Engineer: The target is a DUF448 domain-containing protein from Campylobacterota, with this sequence: MKKRVPIRMCIVCQKRELQNSLIRVQKRENKAVLYSGEGRSFYLCKACLSGKHISNIISGRMKIDKRSVEVLLKELSSNVED

The starting antibody Fv, with its heavy chain (HC) and light chain (LC) each numbered sequentially, is: VH: QVQLQQWGAGLLKPSETLSLTCAVYGVSISDDDWYWIRQPPGKGLEWIGEIYDDGDANYNPSLKSRVTISVDTSKNQFSLKLSSVTAADTAVYYCARADELGYSGAQIAIDIWGQGTMVTVSS VL: DIQMTQSPSSLSASVGDRVTITCRASQSISSRLNWYQQKPGKAPKLLIYAASSLQSGVPSRFSGSGSGTDFTLTISSLQPEDFATYYCQQSLSMPETFGQGTKLEIK

Structure prediction before any mutation:
Amino acid sequence: MKKRVPIRMCIVCQKRELQNSLIRVQKRENKAVLYSGEGRSFYLCKACLSGKHISNIISGRMKIDKRSVEVLLKELSSNVED
Amino acid sequence: QVQLQQWGAGLLKPSETLSLTCAVYGVSISDDDWYWIRQPPGKGLEWIGEIYDDGDANYNPSLKSRVTISVDTSKNQFSLKLSSVTAADTAVYYCARADELGYSGAQIAIDIWGQGTMVTVSS
Amino acid sequence: DIQMTQSPSSLSASVGDRVTITCRASQSISSRLNWYQQKPGKAPKLLIYAASSLQSGVPSRFSGSGSGTDFTLTISSLQPEDFATYYCQQSLSMPETFGQGTKLEIK
């Protein structure tokens, strides 16, 4: 039997969404990077990329260096279509 | 038909660790998401946490420092551990299945519940 | 956390009455609201999912409505077996939260 698309949560707003509608990222040591196929991941919804202070929320919840989070968020915002 | 059977010790002393197991029948545990929920006597329901098919878990922030939910796919079982219990942890504990039931994605509800385990923490 | 507030906390009604129970969320949950029935000594039973969809096997006298923050559960003609406590639950975000319950007693 084929498995349905999993439901996961955005780390920022903590709302449940289909996994394939979320941006999948991961913690590598103290840094935030795009998911590379192994290691623990977390998720961001696209709506939260435009929110204020989301780097503080992610840094605090995932215990990741805030500057690394800011770099990742800037890259993700540049890649999200307008 | 999907059925849940749960067991574990029902009487604990303060500071002990609560440990409950839920066996899943009729479906592979890898196909769904699984909850633990508790209800103090005469009171309402509290979501403890969940475990996904890949072993990732999320916990109620109020309990996060003391709770662990685990899955054993080879036995088709998942489990709850709650450390450092006090009288406030006295409750009926339920395992449950969360399933997507709506036509739009991410509409989730608890459609199957275990029979419940009364856990009493002596004062 | 999204707080779910039910009203009333308890009520008494007669067989045949129309009963309405309300649930208010502290912020919008769109339609991600479920209703459960719990009889003494039993696990809860799902009645309504996605605010208004009737779960299989649940009598059609039960209905749900609402979206956003305000939701209602209606029993159109109360039966003796409907004596129970009813809970609403938001499934939008972690931690998932339940209303405090509404105890329905038969007069």
């Amino acid at each position: 039997m084929k498995k349905r698309v999993p439901i996961r949560m955005c780390i920022v707003c903590q709302k449940r969404e289909l996994q394939n509608s979320l941006i999948r990222v991961q913690k590598r040591e103290n840094k935030a990077v795009l998911y590379s196929g192994e290691g623990r991941s977390f998720y961001l919804c696209k709506a939260c990329l435009s929110g204020k202070h989301i780097s503080n929320i992610i840094s605090g919840r995932m215990k990741i260096d805030k500057r690394s989070v800011e770099v990742l968020l800037k890259e993700l915002s540049s890649n999200v279509e307008d | 038909q999907v059925q849940l059977q749960q067991w574990g010790a029902g009487l604990l002393k303060p500071s002990e660790t609560l440990s409950l197991t839920c066996a899943v029948y009729g479906v592979s545990i890898s196909d769904d998401d699984w909850y633990w929920i508790r209800q103090p006597p005469g009171k309402g329901l509290e979501w403890i946490g969940e475990i996904y098919d890949d072993g990732d878990a999320n916990y109620n922030p109020s309990l996060k420092s003391r709770v662990t939910i685990s899955v054993d796919t080879s036995k088709n079982q998942f489990s709850l551990k709650l450390s450092s219990v006090t009288a406030a942890d006295t409750a009926v504990y339920y395992c449950a299945r969360a399933d997507e039931l709506g036509y739009s994605g991410a509409q989730i509800a608890i459609d199957i519940w275990g029979q419940g385990t009364m856990v009493t923490v002596s004062s | 956390d999204i707080q779910m507030t039910q009203s009333p906390s308890s009520l008494s009604a007669s067989v045949g009455d129309r009963v309405t129970i309300t649930c208010r969320a502290s912020q919008s949950i769109s339609s991600r609201l479920n209703w459960y029935q719990q009889k003494p000594g039993k696990a809860p039973k799902l009645l309504i999912y996605a605010a208004s969809s009737l779960q299989s096997g649940v009598p059609s006298r039960f209905s749900g409505s609402g979206s956003g923050t305000d939701f209602t559960l209606t029993i159109s003609s109360l039966q003796p077996e409907d004596f129970a406590t009813y809970y609403c639950q938001q499934s939008l975000s972690m931690p998932e939260t339940f209303g405090q319950g509404t105890k329905l007693e038969i007069k």

Analyst: All the structures here, and all the verdicts on binding, come from computation rather than measurement.

Engineer: LC Ser93, in CDR-L3, rests against the target's Lys15. Does LC Ser93→Gln improve or worsen binding?

Analyst: Neither; the prediction is neutral. Glutamine rests against Lys15 too, so its extra length seems to add nothing.

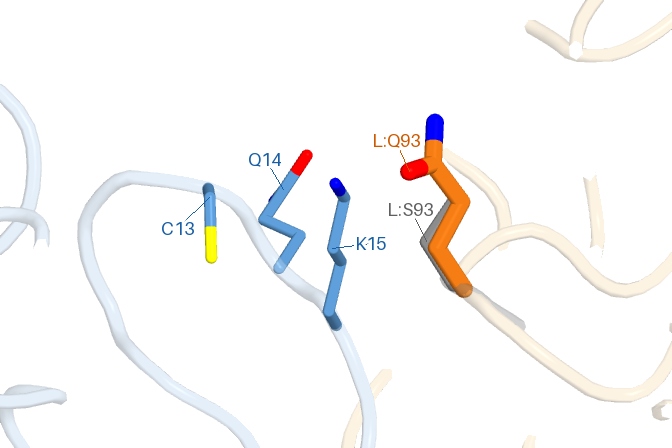
LC Ser93→Gln beside target Cys13, Gln14 and Lys15, with the old side chain gray, the new one orange and target residues blue. Throughout, dashed lines are the polar contacts of just the one model drawn; the description keeps to bonds found in a majority of the models.

Engineer: LC Arg32, in CDR-L1, forms a salt bridge with target Glu17 and a hydrogen bond to the backbone of target Arg16. Would dropping LC Arg32→Met from the panel mean missing a better binder?

Analyst: No, predicted binding declines sharply, and the variant has no reliable docked structure. Methionine is long and flexible, but it has neither the charge nor the hydrogen-bond donors those contacts probably need.

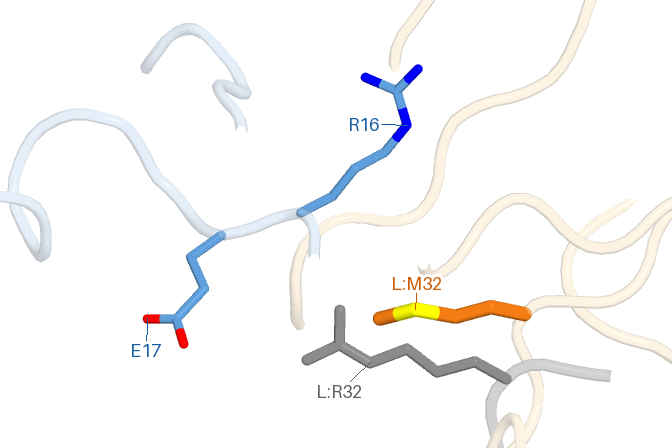
LC Arg32→Met with target Arg16 and Glu17.

Engineer: LC Ser91, in CDR-L3, only grazes target Arg16. Does the antibody bind better with LC Ser91→Lys?

Analyst: No, it is predicted to bind worse, and its placement on the target becomes uncertain. A long, positive side chain may be unwelcome so near an arginine.

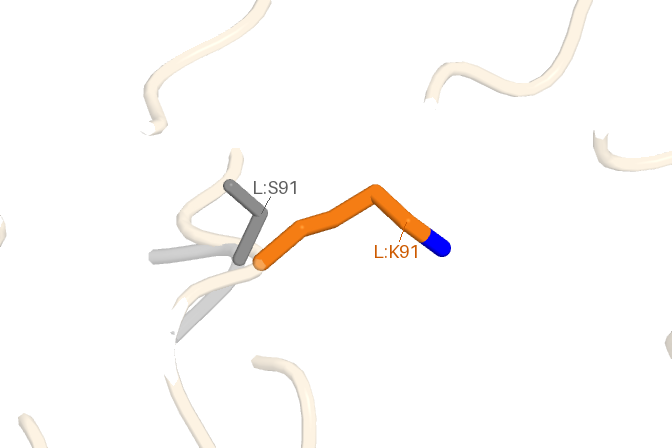
LC Ser91→Lys, with no target residue close enough to be drawn.

Engineer: Back to LC Arg32, which holds target Glu17 and the Arg16 backbone. Is the LC Arg32→Gln variant worse than the working design?

Analyst: Yes, far worse in the predictions, with no dependable binding geometry. Glutamine can donate hydrogen bonds, but it is shorter and uncharged, so polarity alone appears insufficient.

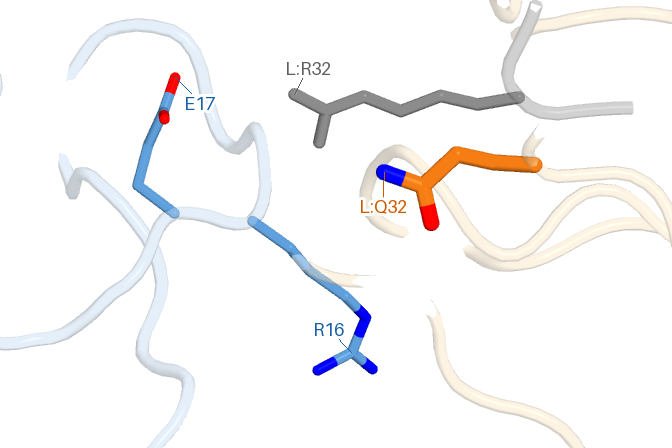
LC Arg32→Gln with target Arg16 and Glu17.

Engineer: HC Asp31 and HC Asp32, in CDR-H1, have no lasting contact with the target. Is binding diminished with HC Asp31→Asn and HC Asp32→Asn together?

Analyst: No, computed binding is undiminished. The asparagines don't engage the target either. Although it is rich in basic residues, these two negative charges seem dispensable, perhaps because they lack steady partners.

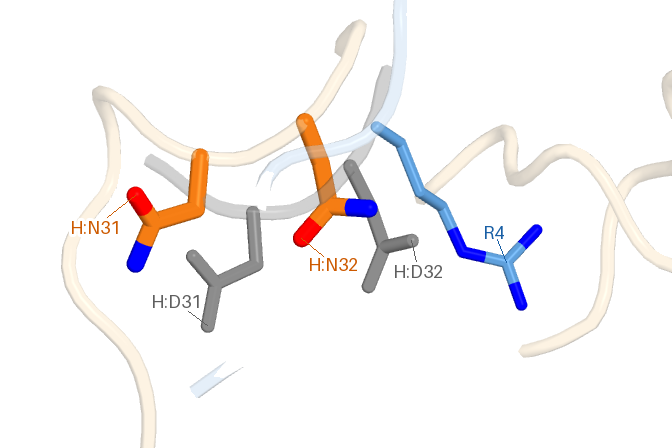
HC Asp31→Asn and HC Asp32→Asn with target Arg4.

Engineer: HC Asn58, in CDR-H2, lies against target Met9. With HC Asn58→Gln, would you call the binder stronger or weaker?

Analyst: Neither; it is predicted to be comparable. Glutamine keeps no steady hold on the target, which suggests that this particular Met9 contact contributes little.

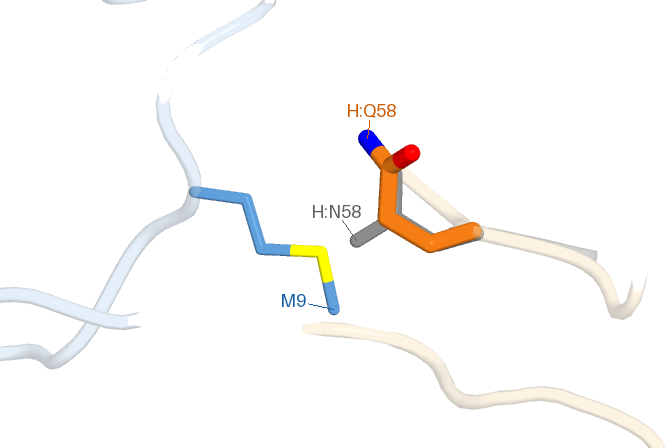
HC Asn58→Gln with target Met9.

Engineer: Can you tell me whether LC Arg32→Tyr, replacing the partner of target Glu17 and the Arg16 backbone, improves or worsens binding?

Analyst: It greatly worsens predicted binding, and no convincing complex emerges. With hydrophobic, amide and aromatic replacements all faring badly, the site probably needs arginine's combination of reach, positive charge and hydrogen bonding.

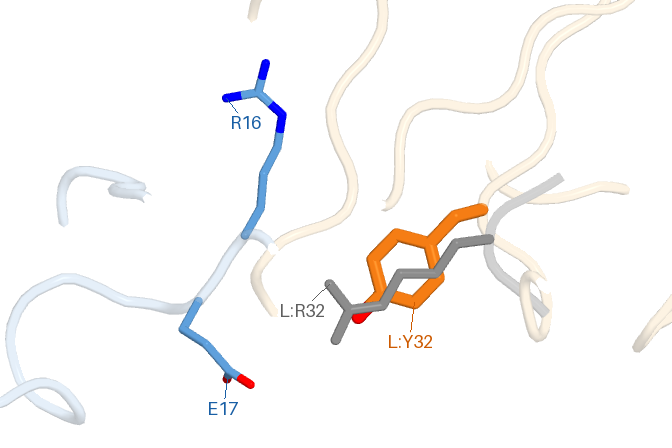
LC Arg32→Tyr with target Arg16 and Glu17.

Engineer: LC Ser91 brushes target Arg16, while LC Met94 sits against target Met9 and makes a backbone-to-backbone hydrogen bond with Gln14. If I drop the variant combining LC Ser91→Asp and LC Met94→His, do I miss a better binder?

Analyst: No, binding is expected to fall steeply, and the docking is unreliable. Position 91 may have little room for larger residues of either charge, or histidine may be too polar for Met9. The pair doesn't let us separate those explanations.

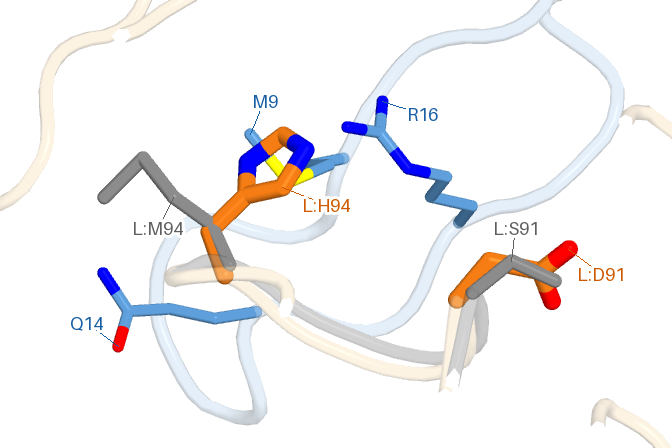
LC Ser91→Asp and LC Met94→His, laid onto the earlier design's pose, with target Met9, Gln14 and Arg16.

Engineer: HC Ala57, in CDR-H2, makes no consistent target contact. Does the antibody bind better with HC Ala57→Thr?

Analyst: Yes, it is predicted to bind better, so Thr57 enters the working design. The contacts don't explain the gain: threonine has no steady partner in this model, and LC Glu96 loses its packing against target Arg16. The branched side chain might stabilize the local backbone, but that is a guess.

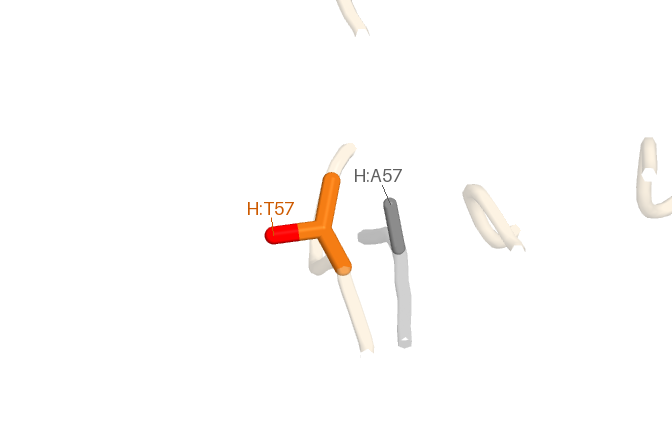
HC Ala57→Thr, with no target residue close enough to be drawn.

Engineer: HC Asn58 still leans on target Met9. Is the HC Asn58→Ser variant worse than the new working design?

Analyst: Yes, the prediction is worse. Serine hardly reaches Met9, but glutamine gave up that contact without penalty, so this can't be the whole explanation. An amide may matter here, although the neighboring residue 57 also differs between the two comparisons.

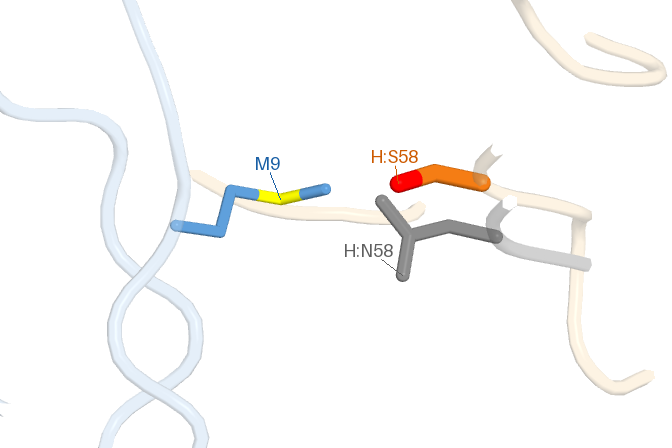
HC Asn58→Ser with target Met9.

Engineer: In the working design, LC Met94 packs against target Met9. Is binding diminished in the LC Met94→Phe variant?

Analyst: No, modelled binding is enhanced, and Phe94 is carried forward. It contacts both Met9 and Gln14 and has a backbone hydrogen bond with Gln14. A broad, rigid ring plausibly covers this patch better than a flexible methionine.

Other contacts shift too. HC Asp33 gains a salt bridge to target Arg8, HC Asp54 switches from Arg8 to Arg24, and HC Tyr52 takes over from HC Tyr35 in hydrogen bonding to Arg16. LC Ser93 loses its packing on Lys15. Some of the benefit may come from this rearrangement.

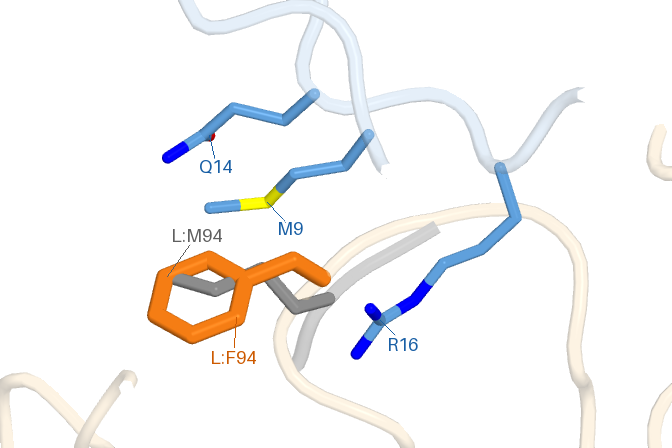
LC Met94→Phe with target Met9, Gln14 and Arg16.

Engineer: LC Leu92 lies against target Lys15, and its backbone hydrogen bonds to that of Arg16. Would LC Leu92→Pro make a stronger or weaker binder?

Analyst: A much weaker one, by prediction, with no trustworthy bound arrangement. Proline has no backbone NH and restricts the loop's shape, so it likely disrupts the pairing between CDR-L3 and the target's strand.

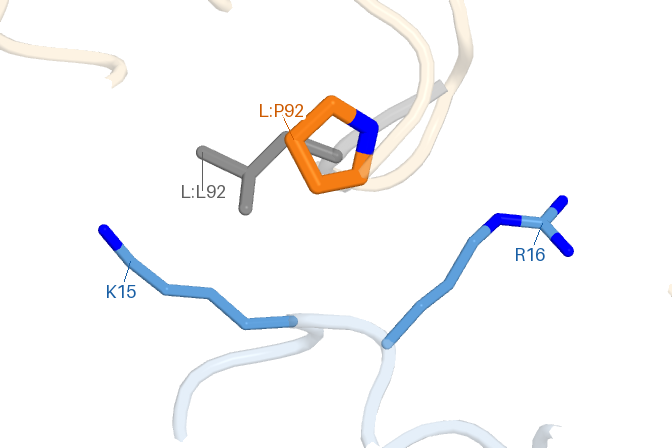
LC Leu92→Pro with target Lys15 and Arg16.

Engineer: HC Asp54, in CDR-H2, now forms a salt bridge with target Arg24. Does HC Asp54→Ile improve or worsen binding?

Analyst: It worsens predicted binding considerably. Isoleucine finds no stable partner. HC Asp53 picks up Arg24 and a few other contacts form, but HC Tyr52 loses its hydrogen bond to Arg16, and HC Asn58 loses both Met9 and a hydrogen bond to target Arg40. The aspartate probably helps seat the whole loop against this basic surface.

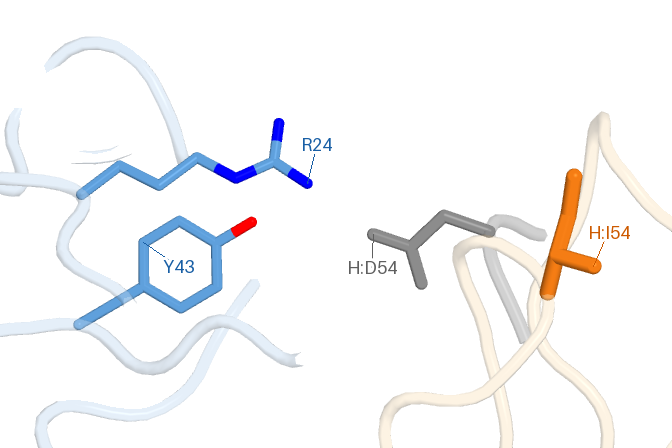
HC Asp54→Ile with target Arg24 and Tyr43.

Engineer: HC Asp33 in CDR-H1 and HC Asp53 in CDR-H2 both form salt bridges with target Arg8. Would skipping the variant with HC Asp33→Thr and HC Asp53→Gln cost me a better binder?

Analyst: No, computed binding drops a long way. Thr33 makes no lasting contact, and Gln53 offers Arg8 only a hydrogen bond. HC Asp54 gains a bridge to Arg8, among other shifts, but HC Thr57 and HC Asn58 lose hydrogen bonds to Arg40. Removing both of Arg8's acidic partners at once is the likely problem.

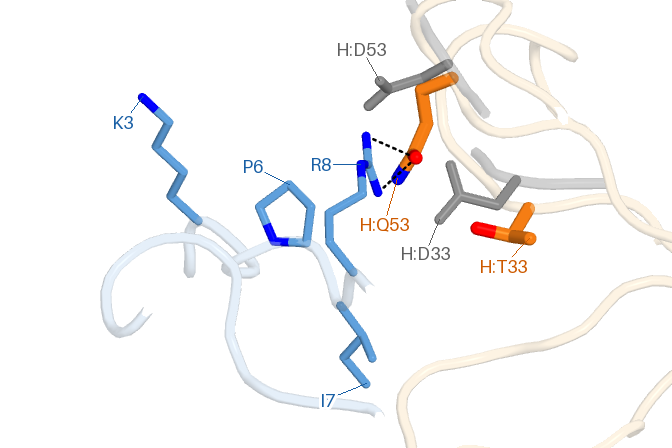
HC Asp33→Thr and HC Asp53→Gln with target Lys3, Pro6, Ile7 and Arg8.

Engineer: LC Phe94 covers target Met9 and Gln14, with a backbone hydrogen bond to the latter. Does the antibody bind better with LC Phe94→Asp?

Analyst: No, the prediction is far worse, and the complex is no longer well defined. A small, charged side chain is presumably a poor match for Met9. The target's overall positive charge doesn't make an acid useful everywhere.

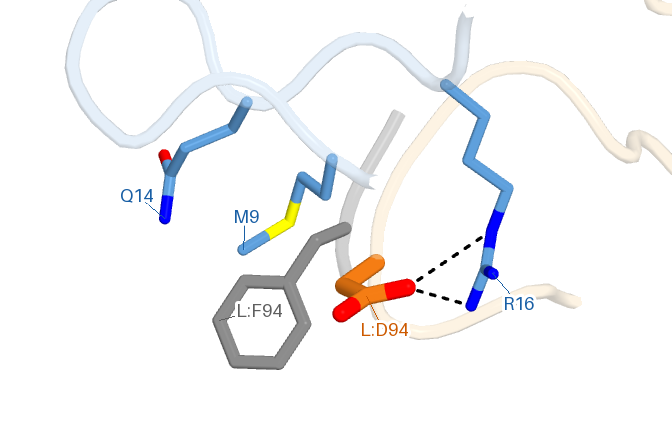
LC Phe94→Asp with target Met9, Gln14 and Arg16.

Engineer: HC Asp53 bridges to target Arg8, and HC Gly105, in CDR-H3, just skims target Leu18. Is the variant with HC Asp53→Gln and HC Gly105→Leu worse than the working design?

Analyst: No, they are predicted to be comparable. Gln53 only brushes target Pro6 and Arg8, and Leu105 has no steady contact. HC Asp99 gains a salt bridge to Arg4, while HC Ile108 loses Arg16 and LC Ser93 loses a hydrogen bond to the Gln14 backbone.

Gln53 is thus tolerated in a variant that keeps HC Asp33. That points to Asp33, or to having at least one of these two acids, as what matters, though neither is replaced alone.

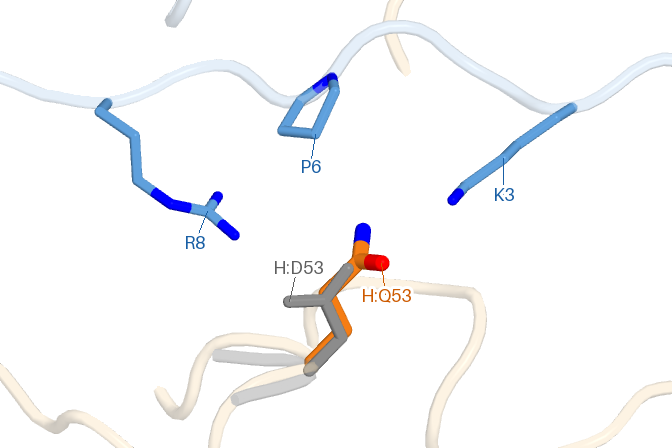
HC Asp53→Gln with target Lys3, Pro6 and Arg8.

Engineer: HC Asp56, in CDR-H2, lies along target Arg40 and hydrogen bonds to the Ser41 backbone. Is binding diminished with HC Asp56→Leu?

Analyst: Yes, greatly diminished in the predictions. Leucine makes only slight contact with Ser41, and its side chain cannot accept a hydrogen bond. HC Thr57 and HC Asn58 lose their bonds to Arg40, and HC Ile108 comes off Arg16. Asp56 appears to anchor a polar network along this target strand.

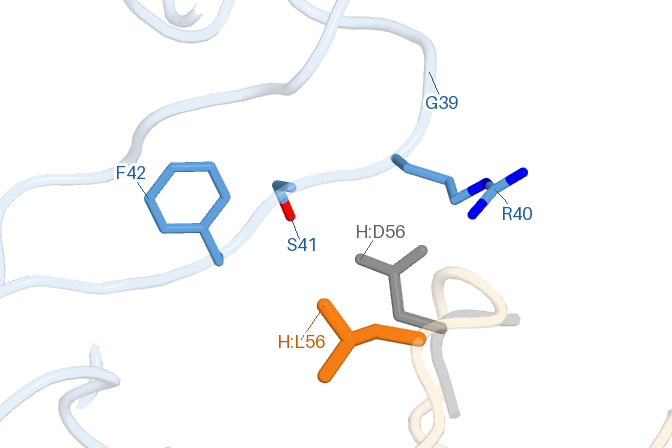
HC Asp56→Leu with target Gly39, Arg40, Ser41 and Phe42.

Engineer: HC Ile108, in CDR-H3, packs against target Ile7 and Arg16. LC Leu92 touches Lys15 and pairs with the Arg16 backbone. With HC Ile108→Leu and LC Leu92→Asn, is the binder stronger or weaker?

Analyst: Stronger, according to the predictions, and both replacements are kept. Leu108 contacts only Ile7, while Asn92 retains the Lys15 contact and the backbone bond. LC Ser93 loses its bond to Gln14, and LC Arg32 comes close to the similarly charged Lys15. These contacts don't account for the gain, and neither replacement can be credited alone. Still, asparagine's being tolerated where proline is not suggests that backbone pairing matters more than a hydrophobic side chain at 92.

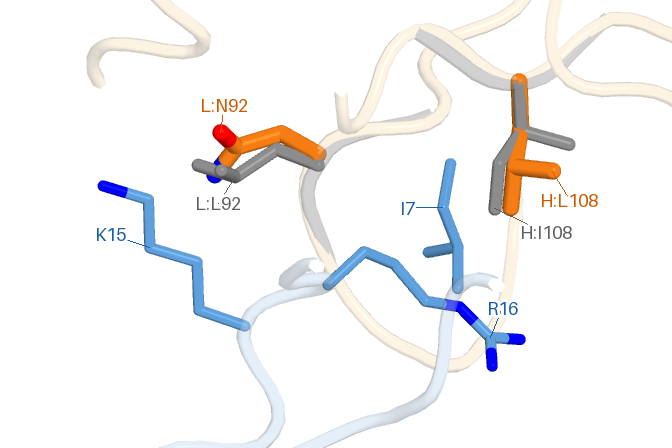
HC Ile108→Leu and LC Leu92→Asn with target Ile7, Lys15 and Arg16.

Engineer: Which design is best overall?

Analyst: The one carrying HC Ala57→Thr, HC Ile108→Leu, LC Leu92→Asn and LC Met94→Phe. It is predicted to bind far better than the starting antibody, with a confidently modelled interface. Its sequence is: VH: QVQLQQWGAGLLKPSETLSLTCAVYGVSISDDDWYWIRQPPGKGLEWIGEIYDDGDTNYNPSLKSRVTISVDTSKNQFSLKLSSVTAADTAVYYCARADELGYSGAQLAIDIWGQGTMVTVSS VL: DIQMTQSPSSLSASVGDRVTITCRASQSISSRLNWYQQKPGKAPKLLIYAASSLQSGVPSRFSGSGSGTDFTLTISSLQPEDFATYYCQQSNSFPETFGQGTKLEIK

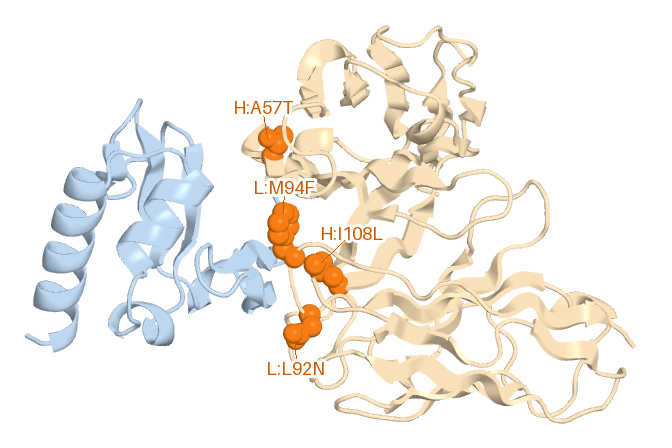
The whole final complex, with the target pale blue, the binder pale orange and side chains that differ from the start as orange spheres.

Engineer: So what does this target want from a binder?

Analyst: The predictions favor acids placed against its arginines: HC Asp54 at Arg24, HC Asp56 at Arg40 and Ser41, and HC Asp33, supported by Asp53, at Arg8. HC Glu50 and LC Glu96 also bridge to Arg16, though no variant tests them. The target's Glu17 calls for the opposite charge, supplied by LC Arg32.

They also favor CDR-L3 backbone pairing, from LC 92 to target Arg16 and from LC 94 to Gln14, with phenylalanine at 94 covering Met9. Threonine is preferred at HC 57, and an amide at HC 58. Leucine at HC 108, against target Ile7, and asparagine at LC 92 are supported only as a pair.

The changes they argue against are an uncharged residue at LC 32, lysine at LC 91, proline at LC 92, aspartate at LC 94, serine at HC 58, hydrophobic residues at HC 54 or 56, and removing both HC Asp33 and Asp53.